Side-chain swaps in a minibinder against a CoA-binding domain-containing protein

The binder covers a surface of loops and helices on its target, a CoA-binding domain-containing protein, where nonpolar side chains lie among charged ones. This 68-residue minibinder has three helices and an N-terminal loop. Every structure and effect on binding described here is computed, not measured.

Target sequence: MEETRPIDGLTDEDIREILTRYKKIALVGASPKPERDANIVMKYLLEHGYDVYPVNPKYEEVLGRKCYPSVLDIPDKIEVVDLFVKPKLTMEYVEQAIKKGAKVVWFQYNTYNREASKKADEAGLIIVANRCMMREHERLLGEK

Starting binder sequence: GEYLDYYSHSRPGNLELLKDPEFLREMLAYARDFYREAEADPSYSERLRRIARLYREFYRDELERALQ

Computed backbone of the complex, before any changes:
Amino acid sequence: MEETRPIDGLTDEDIREILTRYKKIALVGASPKPERDANIVMKYLLEHGYDVYPVNPKYEEVLGRKCYPSVLDIPDKIEVVDLFVKPKLTMEYVEQAIKKGAKVVWFQYNTYNREASKKADEAGLIIVANRCMMREHERLLGEK
Amino acid sequence: GEYLDYYSHSRPGNLELLKDPEFLREMLAYARDFYREAEADPSYSERLRRIARLYREFYRDELERALQ
């Protein structure tokens, strides 16, 4: 399996703390199609104790869970916004993350948007970039 | 649909693009612009300047790898 390299400058301890501390995840770009990265990662996170809220205006339900048209429509607090959408689409969801009071915006592979990242940074959110939540969980907390 | 197909492939991540030198040249050009912008604009935090440097280094290294 080919590996990629993060661009966020965070340490393994930073990532381990995020993954252990924050369990309420909005997964933006969720898909019911099993071959999609967003589906694979959502399933993994649900299996490992995360409370995952799929976000995609296209779907009503993903993996048996209600799918929301926006992060703001989720009737619970959200701690991490995990982004599986094109870079240009991330700004909208980063703005929602800020309004929702999220602590972390997580840019999955090839989703990084420098303008969105600047807005998140100015609002005090932690920026994770060019990492996969599933792969980092496997690497830092995985055992099974 | 089209909104969701951005991340459609059989393995985690969108890593097939890291094998395409034309994509990597485009990304490196954007990364160099970002780096230059982050160095010149005092509104960028030290964290963002670090991200900009790592972003440039990443795509420079990936382009070198793809051309070998």
């Amino acid at each position: 399996m080919e590996e990629t390299r993060p661009i966020d400058g965070l340490t393994d301890e930073d990532i381990r703390e995020i993954l252990t501390r924050y369990k309420k995840i909005a997964l933006v770009g969720a898909s019911p199609k099993p071959e999609r990265d967003a589906n694979i990662v959502m399933k993994y996170l649900l299996e490992h104790g995360y409370d995952v809220y799929p976000v995609n205006p296209k779907y009503e339900e993903v993996l048996g869970r209600k799918c929301y048209p926006s992060v703001l429509d989720i009737p619970d607090k959200i701690e991490v916004v995990d982004l599986f959408v094109k870079p240009k689409l991330t700004m909208e969801y980063v703005e929602q993350a800020i309004k929702k009071g999220a602590k972390v915006v997580w840019f999955q592979y090839n989703t990084y948007n420098r303008e969105a990242s600047k807005k998140a940074d100015e609002a005090g959110l932690i920026i994770v970039a060019n990492r996969c939540m599933m792969r980092e969980h496997e690497r830092l907390l995985g055992e099974k | 649909g089209e909104y969701l197909d951005y991340y459609s492939h059989s393995r985690p991540g969108n890593l097939e693009l890291l094998k395409d030198p034309e994509f990597l040249r485009e990304m490196l050009a954007y990364a160099r612009d970002f780096y230059r912008e982050a160095e010149a604009d005092p509104s960028y935090s030290e964290r963002l300047r670090r991200i900009a440097r790592l972003y440039r280094e990443f795509y420079r290294d990936e382009l070198e790898r793809a051309l070998q």

1. Relative to the starting design, is the Glu37Gln variant a tighter or a looser binder? Prediction: Neither; affinity is about the same. In the binder's second helix, Glu37 forms a salt bridge with target Arg114, which the uncharged glutamine only grazes. That bridge appears dispensable here, and the starting design stays.

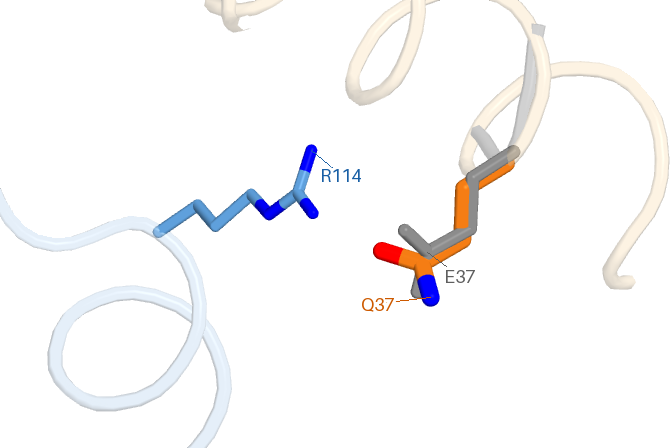
Glu37Gln beside target Arg114, with the old side chain gray, the new one orange and target residues blue. Throughout, dashed lines are the polar contacts of just the one model drawn; the text goes by what most predictions agree on, which may be fewer bonds.

2. Is Asn14Tyr deleterious to binding? Prediction: No, it is advantageous. Asn14, in the binder's first helix, hardly reaches target Asp37, whereas tyrosine rests against target Thr4, Tyr109 and Asn110. The broad ring's packing probably outweighs the contacts lost between binder Pro12 and target Met134 and between binder Tyr59 and target Asn110. The swap is carried forward.

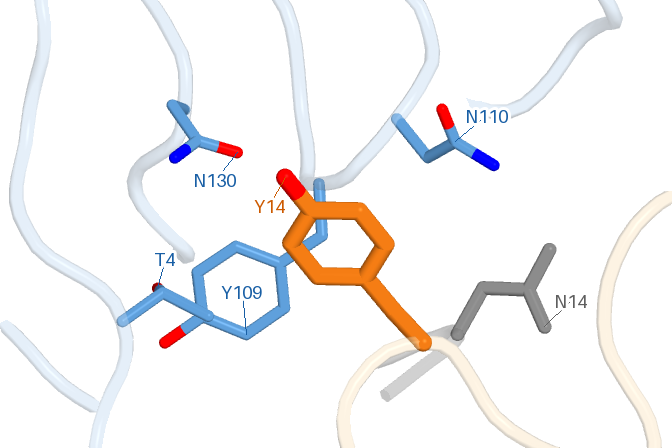
Asn14Tyr with target Thr4, Tyr109, Asn110 and Asn130.

3. Should I expect Tyr3Glu + Pro12Ala + Tyr44Ile to leave binding intact, or change it? Prediction: Change it, much for the worse. Beforehand, binder Tyr3 skims target Pro57 and Leu89, binder Pro12 has no lasting partner, and binder Tyr44 lies against target Lys118. The variant cannot be placed reliably on the target, and no single swap can be blamed. None is kept.

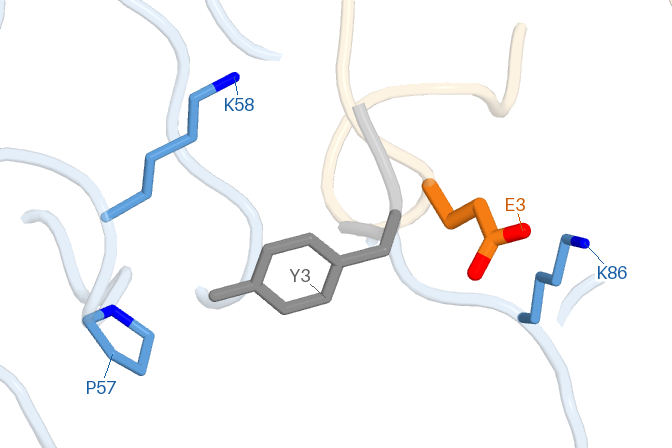
Tyr3Glu with target Pro57, Lys58 and Lys86.

4. Could Leu4Asp cost the binder some of its grip? Prediction: No, the grip tightens. Leu4, in the binder's N-terminal loop, leans on target Val85, while aspartate finds no consistent partner. Elsewhere, the backbone of binder Glu57 gains a hydrogen bond to target Arg5, but the local contacts do not explain the improvement. Asp4 joins Tyr14 in the best design so far.

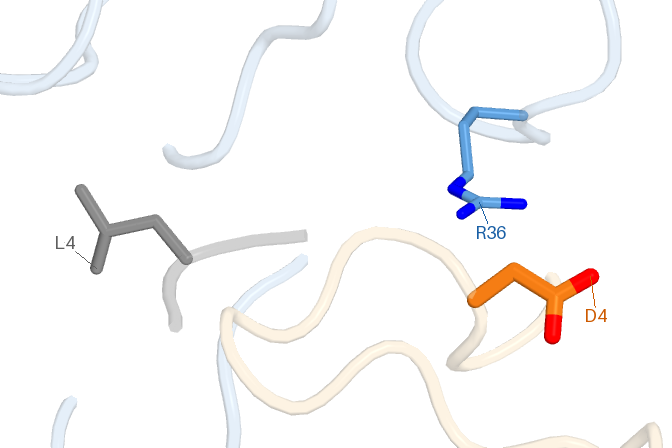
Leu4Asp near target Arg36, with the old binder laid onto the new pose.

5. True or false: Asp5Phe + Tyr14Gln + Arg50Ser makes for a weaker binder. Prediction: True, it becomes weaker. Binder position 5 loses its contact with target Arg36 and its hydrogen bonds to the target backbone at Asp37 and Ala38. Binder Gln14 merely brushes target Asn110, and binder position 50 lets go of target Gly9. Any of these losses could contribute, and the swaps are dropped.

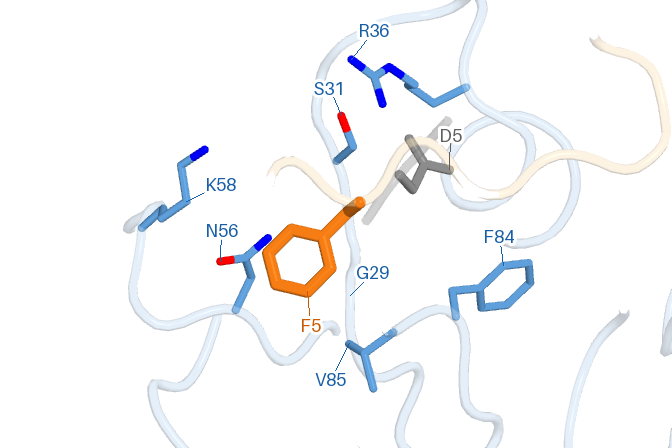
Asp5Phe with target Gly29, Ser31, Arg36, Asn56, Lys58, Phe84 and Val85.

6. Relative to the best design so far, is the Asp5Glu variant tighter or looser? Prediction: Neither; affinity roughly matches. The longer acid gives up aspartate's hydrogen bonds to the target backbone and just reaches target Lys86. Binder Glu57 also loses its bond to target Arg5, but binder Tyr3 settles against target Asn56 and Val85, perhaps compensating. The variant is not adopted.

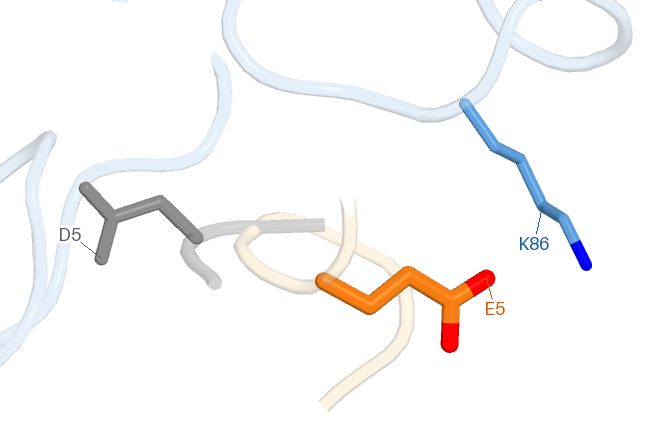
Asp5Glu near target Lys86, with the old binder laid onto the new pose.

7. Is Arg47Ala deleterious to binding? Prediction: Yes, severely. Arg47, in the binder's third helix, forms a salt bridge with target Asp121. Alanine has neither the charge nor the reach for this, and the variant has no dependable placement. The bridge is plausibly an anchor, and arginine stays.

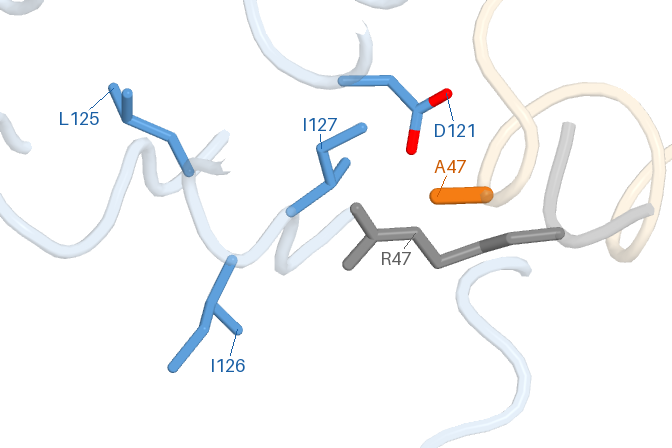
Arg47Ala laid onto the earlier pose, with target Asp121, Leu125, Ile126 and Ile127.

8. Should I expect Ser8Asn + Tyr14Gln + Tyr55Phe to leave binding intact, or change it? Prediction: Change it, for the worse. Binder Asn8 hydrogen-bonds to target Asp37 and Tyr109, where serine had no stable contact, and binder Phe55 preserves the packing against target Ile7 and Tyr112. Binder Gln14 retains target Tyr109 but loses Thr4 and Asn110. Removing the ring at position 14 is a likely cause, consistent with variants 2 and 5, though it is not isolated here. The set is discarded.

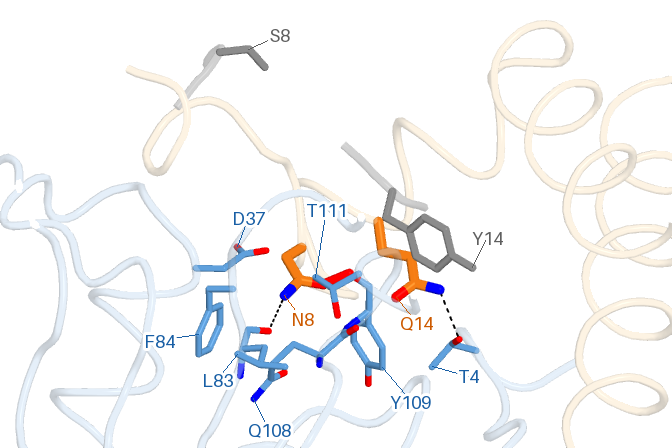
Tyr14Gln and Ser8Asn with target Thr4, Asp37, Leu83, Phe84, Gln108, Tyr109 and Thr111.

9. Could Leu48His cost the binder some of its grip? Prediction: Yes, the grip loosens greatly. Leu48, in the binder's third helix, nestles against target Ser117, Lys118 and Asp121. Histidine adds hydrogen bonds to target Tyr112 and Ser117 but loses the Asp121 contact, and binder Glu57 releases target Arg5. The new bonds may not repay the cost of burying a polar ring, and leucine stays.

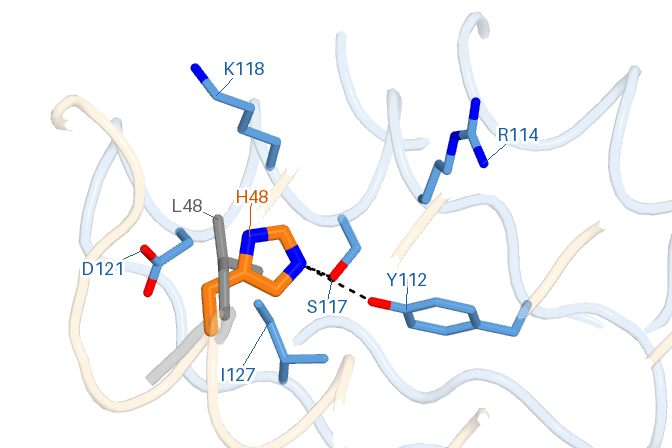
Leu48His with target Tyr112, Arg114, Ser117, Lys118, Asp121 and Ile127.

10. True or false: Ile51Leu makes for a weaker binder. Prediction: True, it becomes far weaker. Ile51, in the binder's third helix, fits against target Asp8, Tyr112 and Ile127; with leucine, no trustworthy arrangement of the complex emerges. The side chains are equal in size but branch differently, so shape seems to matter here beyond nonpolar character. Isoleucine is retained.

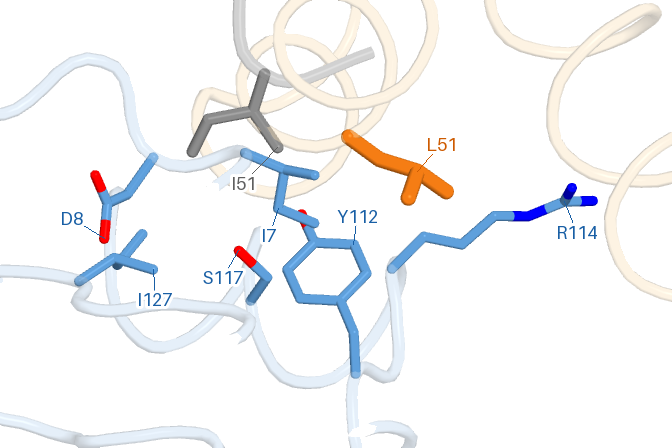
Ile51Leu laid onto the earlier pose, with target Ile7, Asp8, Tyr112, Arg114, Ser117 and Ile127.

11. Relative to the best design so far, is Tyr3Glu + Tyr7Phe + Ser45Asp tighter or looser? Prediction: Much looser. Before the swaps, binder Tyr3 has no regular partner, binder Tyr7 grazes target Val85, and binder Ser45 hydrogen-bonds to target Asp121. Afterwards, the binder's position is uncertain. An aspartate beside target Asp121 could be repelled, but Tyr3Glu also occurs in variant 3, so the cause remains open. None is kept.

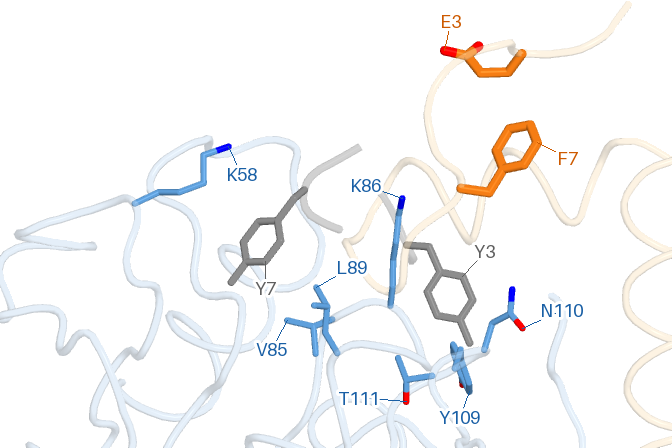
Tyr3Glu and Tyr7Phe laid onto the earlier pose, with target Lys58, Val85, Lys86, Leu89, Tyr109, Asn110 and Thr111.

12. Is Glu2Asp + Asp5Glu + Tyr30Asp deleterious to binding? Prediction: No, it is highly advantageous. In the binder's second helix, Asp30 replaces tyrosine's packing and hydrogen bonding to target Arg114 with a salt bridge. Binder position 2 still has no firm contact, and binder Glu5 trades its bonds to the target backbone for glancing contact with target Lys86 and Leu89. The pose shifts: binder Tyr6 meets target Pro57 and hydrogen-bonds to target Tyr93, binder Tyr7 meets target Arg36, and binder Ser43 releases target Lys118. The new bridge may help, and Asp5Glu alone is predicted to be neutral, but no single swap can take the credit. All three are carried forward.

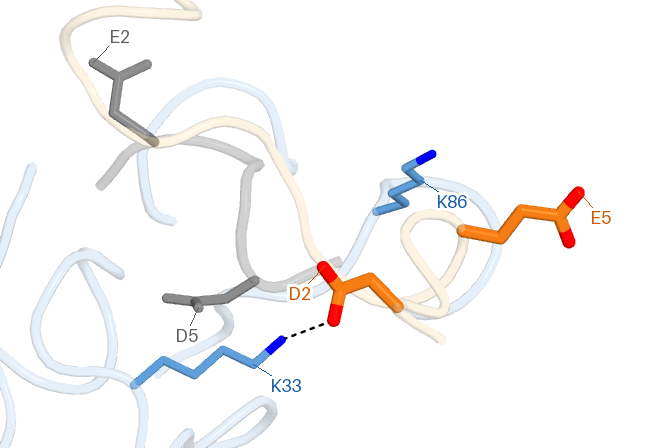
Asp5Glu and Glu2Asp with target Lys33 and Lys86, the old binder laid onto the new pose.

13. Should I expect Asp33Tyr + Glu37Gln + Tyr55Val to leave binding intact, or change it? Prediction: Change it, greatly for the worse. Binder Tyr33 lies against target Arg114, which aspartate only skimmed, while binder Gln37 loses the salt bridge to it. Binder Val55 still meets target Ile7 and Tyr112, but the pose moves and binder Tyr6 leaves target Asn56, Pro57 and Tyr93. Valine may fill its site less well than a ring, though the swaps' effects cannot be separated. The set is dropped.

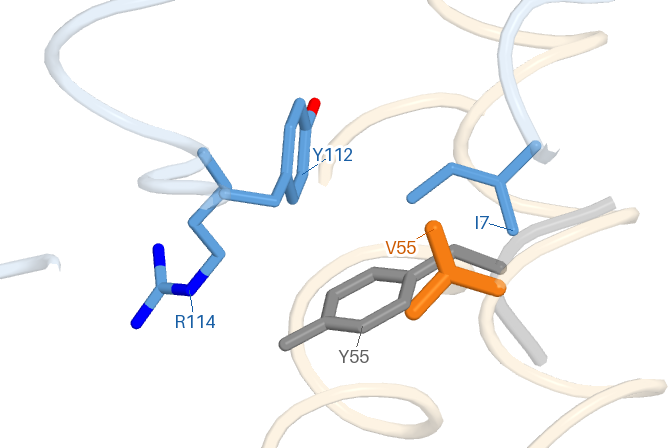
Tyr55Val with target Ile7, Tyr112 and Arg114.

14. Could Arg11Tyr cost the binder some of its grip? Prediction: No, the grip stays about as before. At this position in the binder's first helix, either residue rests on target Tyr109 and Arg135 and hydrogen-bonds through its backbone to target Asp37. Tyrosine removes a positive charge close to target Arg135, and binder Glu5 settles against target Lys86, yet no clear gain follows. Arginine stays.

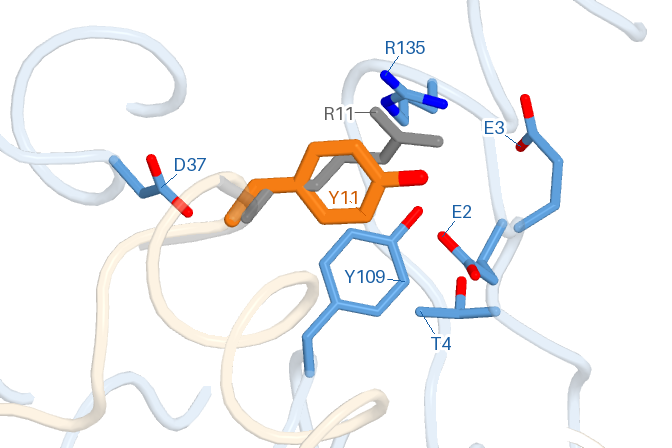
Arg11Tyr with target Glu2, Glu3, Thr4, Asp37, Tyr109 and Arg135.

15. True or false: Ser43Trp makes for a weaker binder. Prediction: True, it becomes weaker. Neither residue at this binder loop position holds a contact with the target. Farther away, binder Leu15 gains target Met1, while binder Tyr7 and Arg11 lose their packing against target Arg36 and Tyr109, respectively. The bulky ring's effect may therefore be indirect, and serine is retained.

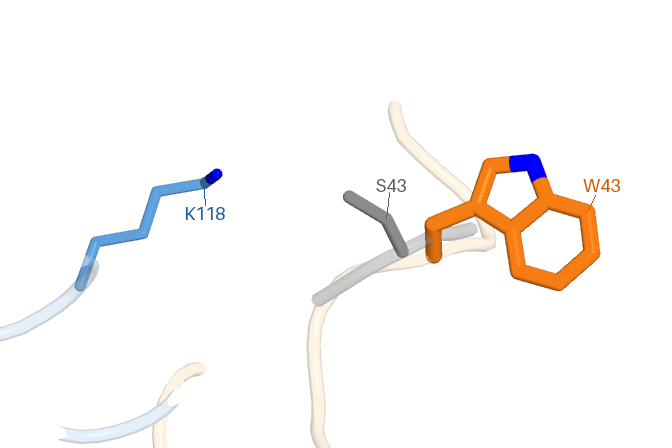
Ser43Trp near target Lys118.

16. Relative to the best design so far, is the Tyr44Asp variant tighter or looser? Prediction: Far looser. Tyr44, in the loop before the binder's third helix, lies against target Lys118. Aspartate might seem a natural partner for lysine, yet the variant finds no convincing position on the target. Together with variant 3, which has isoleucine here, this suggests that the ring's packing matters. Tyrosine stays.

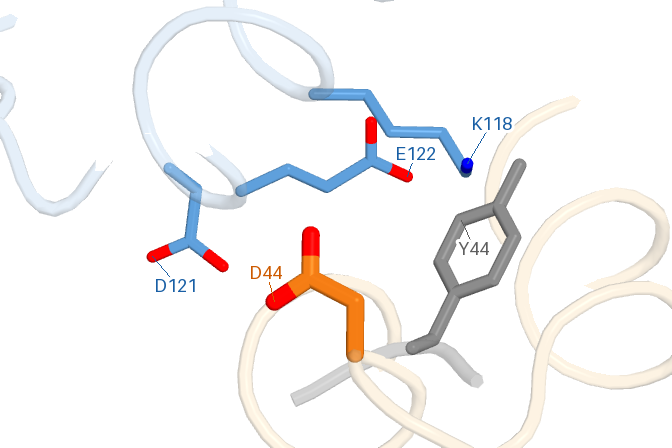
Tyr44Asp laid onto the earlier pose, with target Lys118, Asp121 and Glu122.

17. Is Asp61Pro deleterious to binding? Prediction: Yes, strongly. Asp61, in the binder's third helix, forms a salt bridge with target Arg5, whereas proline makes no lasting contact. The pose shifts, with binder Tyr6 leaving target Asn56, Pro57 and Tyr93, and binder Tyr3 moving onto target Asn56, Pro57 and Val85. Both the lost charge and proline's tendency to disrupt helices may contribute. The swap is dropped.

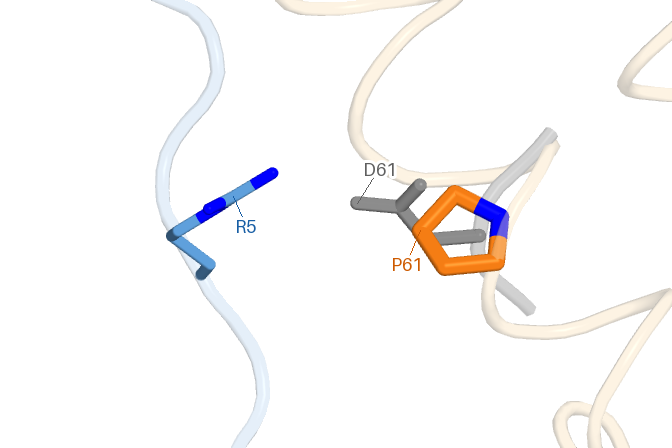
Asp61Pro beside target Arg5.

The best design overall is variant 12, which differs from the start by Glu2Asp + Leu4Asp + Asp5Glu + Asn14Tyr + Tyr30Asp. It is predicted to bind far better than the starting design, and its interface is modelled with confidence.

Final binder sequence: GDYDEYYSHSRPGYLELLKDPEFLREMLADARDFYREAEADPSYSERLRRIARLYREFYRDELERALQ

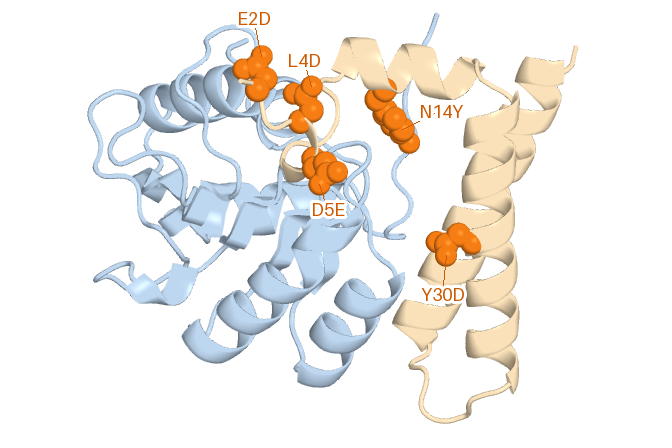
The final complex, with the target pale blue, the binder pale orange and the side chains that differ from the start as orange spheres.

What does this target want from a binder? The predictions favor a closely fitted nonpolar face on the binder's third helix: leucine at 48 against target Lys118 and Asp121, isoleucine at 51 against target Asp8, Tyr112 and Ile127, and possibly an aromatic ring at 55 against target Ile7 and Tyr112. Salt bridges flank this face, from binder Arg47 to target Asp121 and from binder Asp61 to target Arg5.

They also favor tyrosine at binder position 44, against target Lys118, and at 14, against target Thr4, Tyr109 and Asn110. Aspartate suits binder position 4, which pairs with target Arg36 in the final model. Aspartate at binder position 30, facing target Arg114, is supported only in combination with other swaps. Binder Tyr6 and Tyr7 lie extensively against the target's loops, though neither is tested alone.

The predictions tolerate glutamate at binder position 5, tyrosine at 11 and glutamine at 37, each as a lone swap. They argue against histidine at 48, leucine at 51, aspartate at 44, tryptophan at 43, alanine at 47 and proline at 61.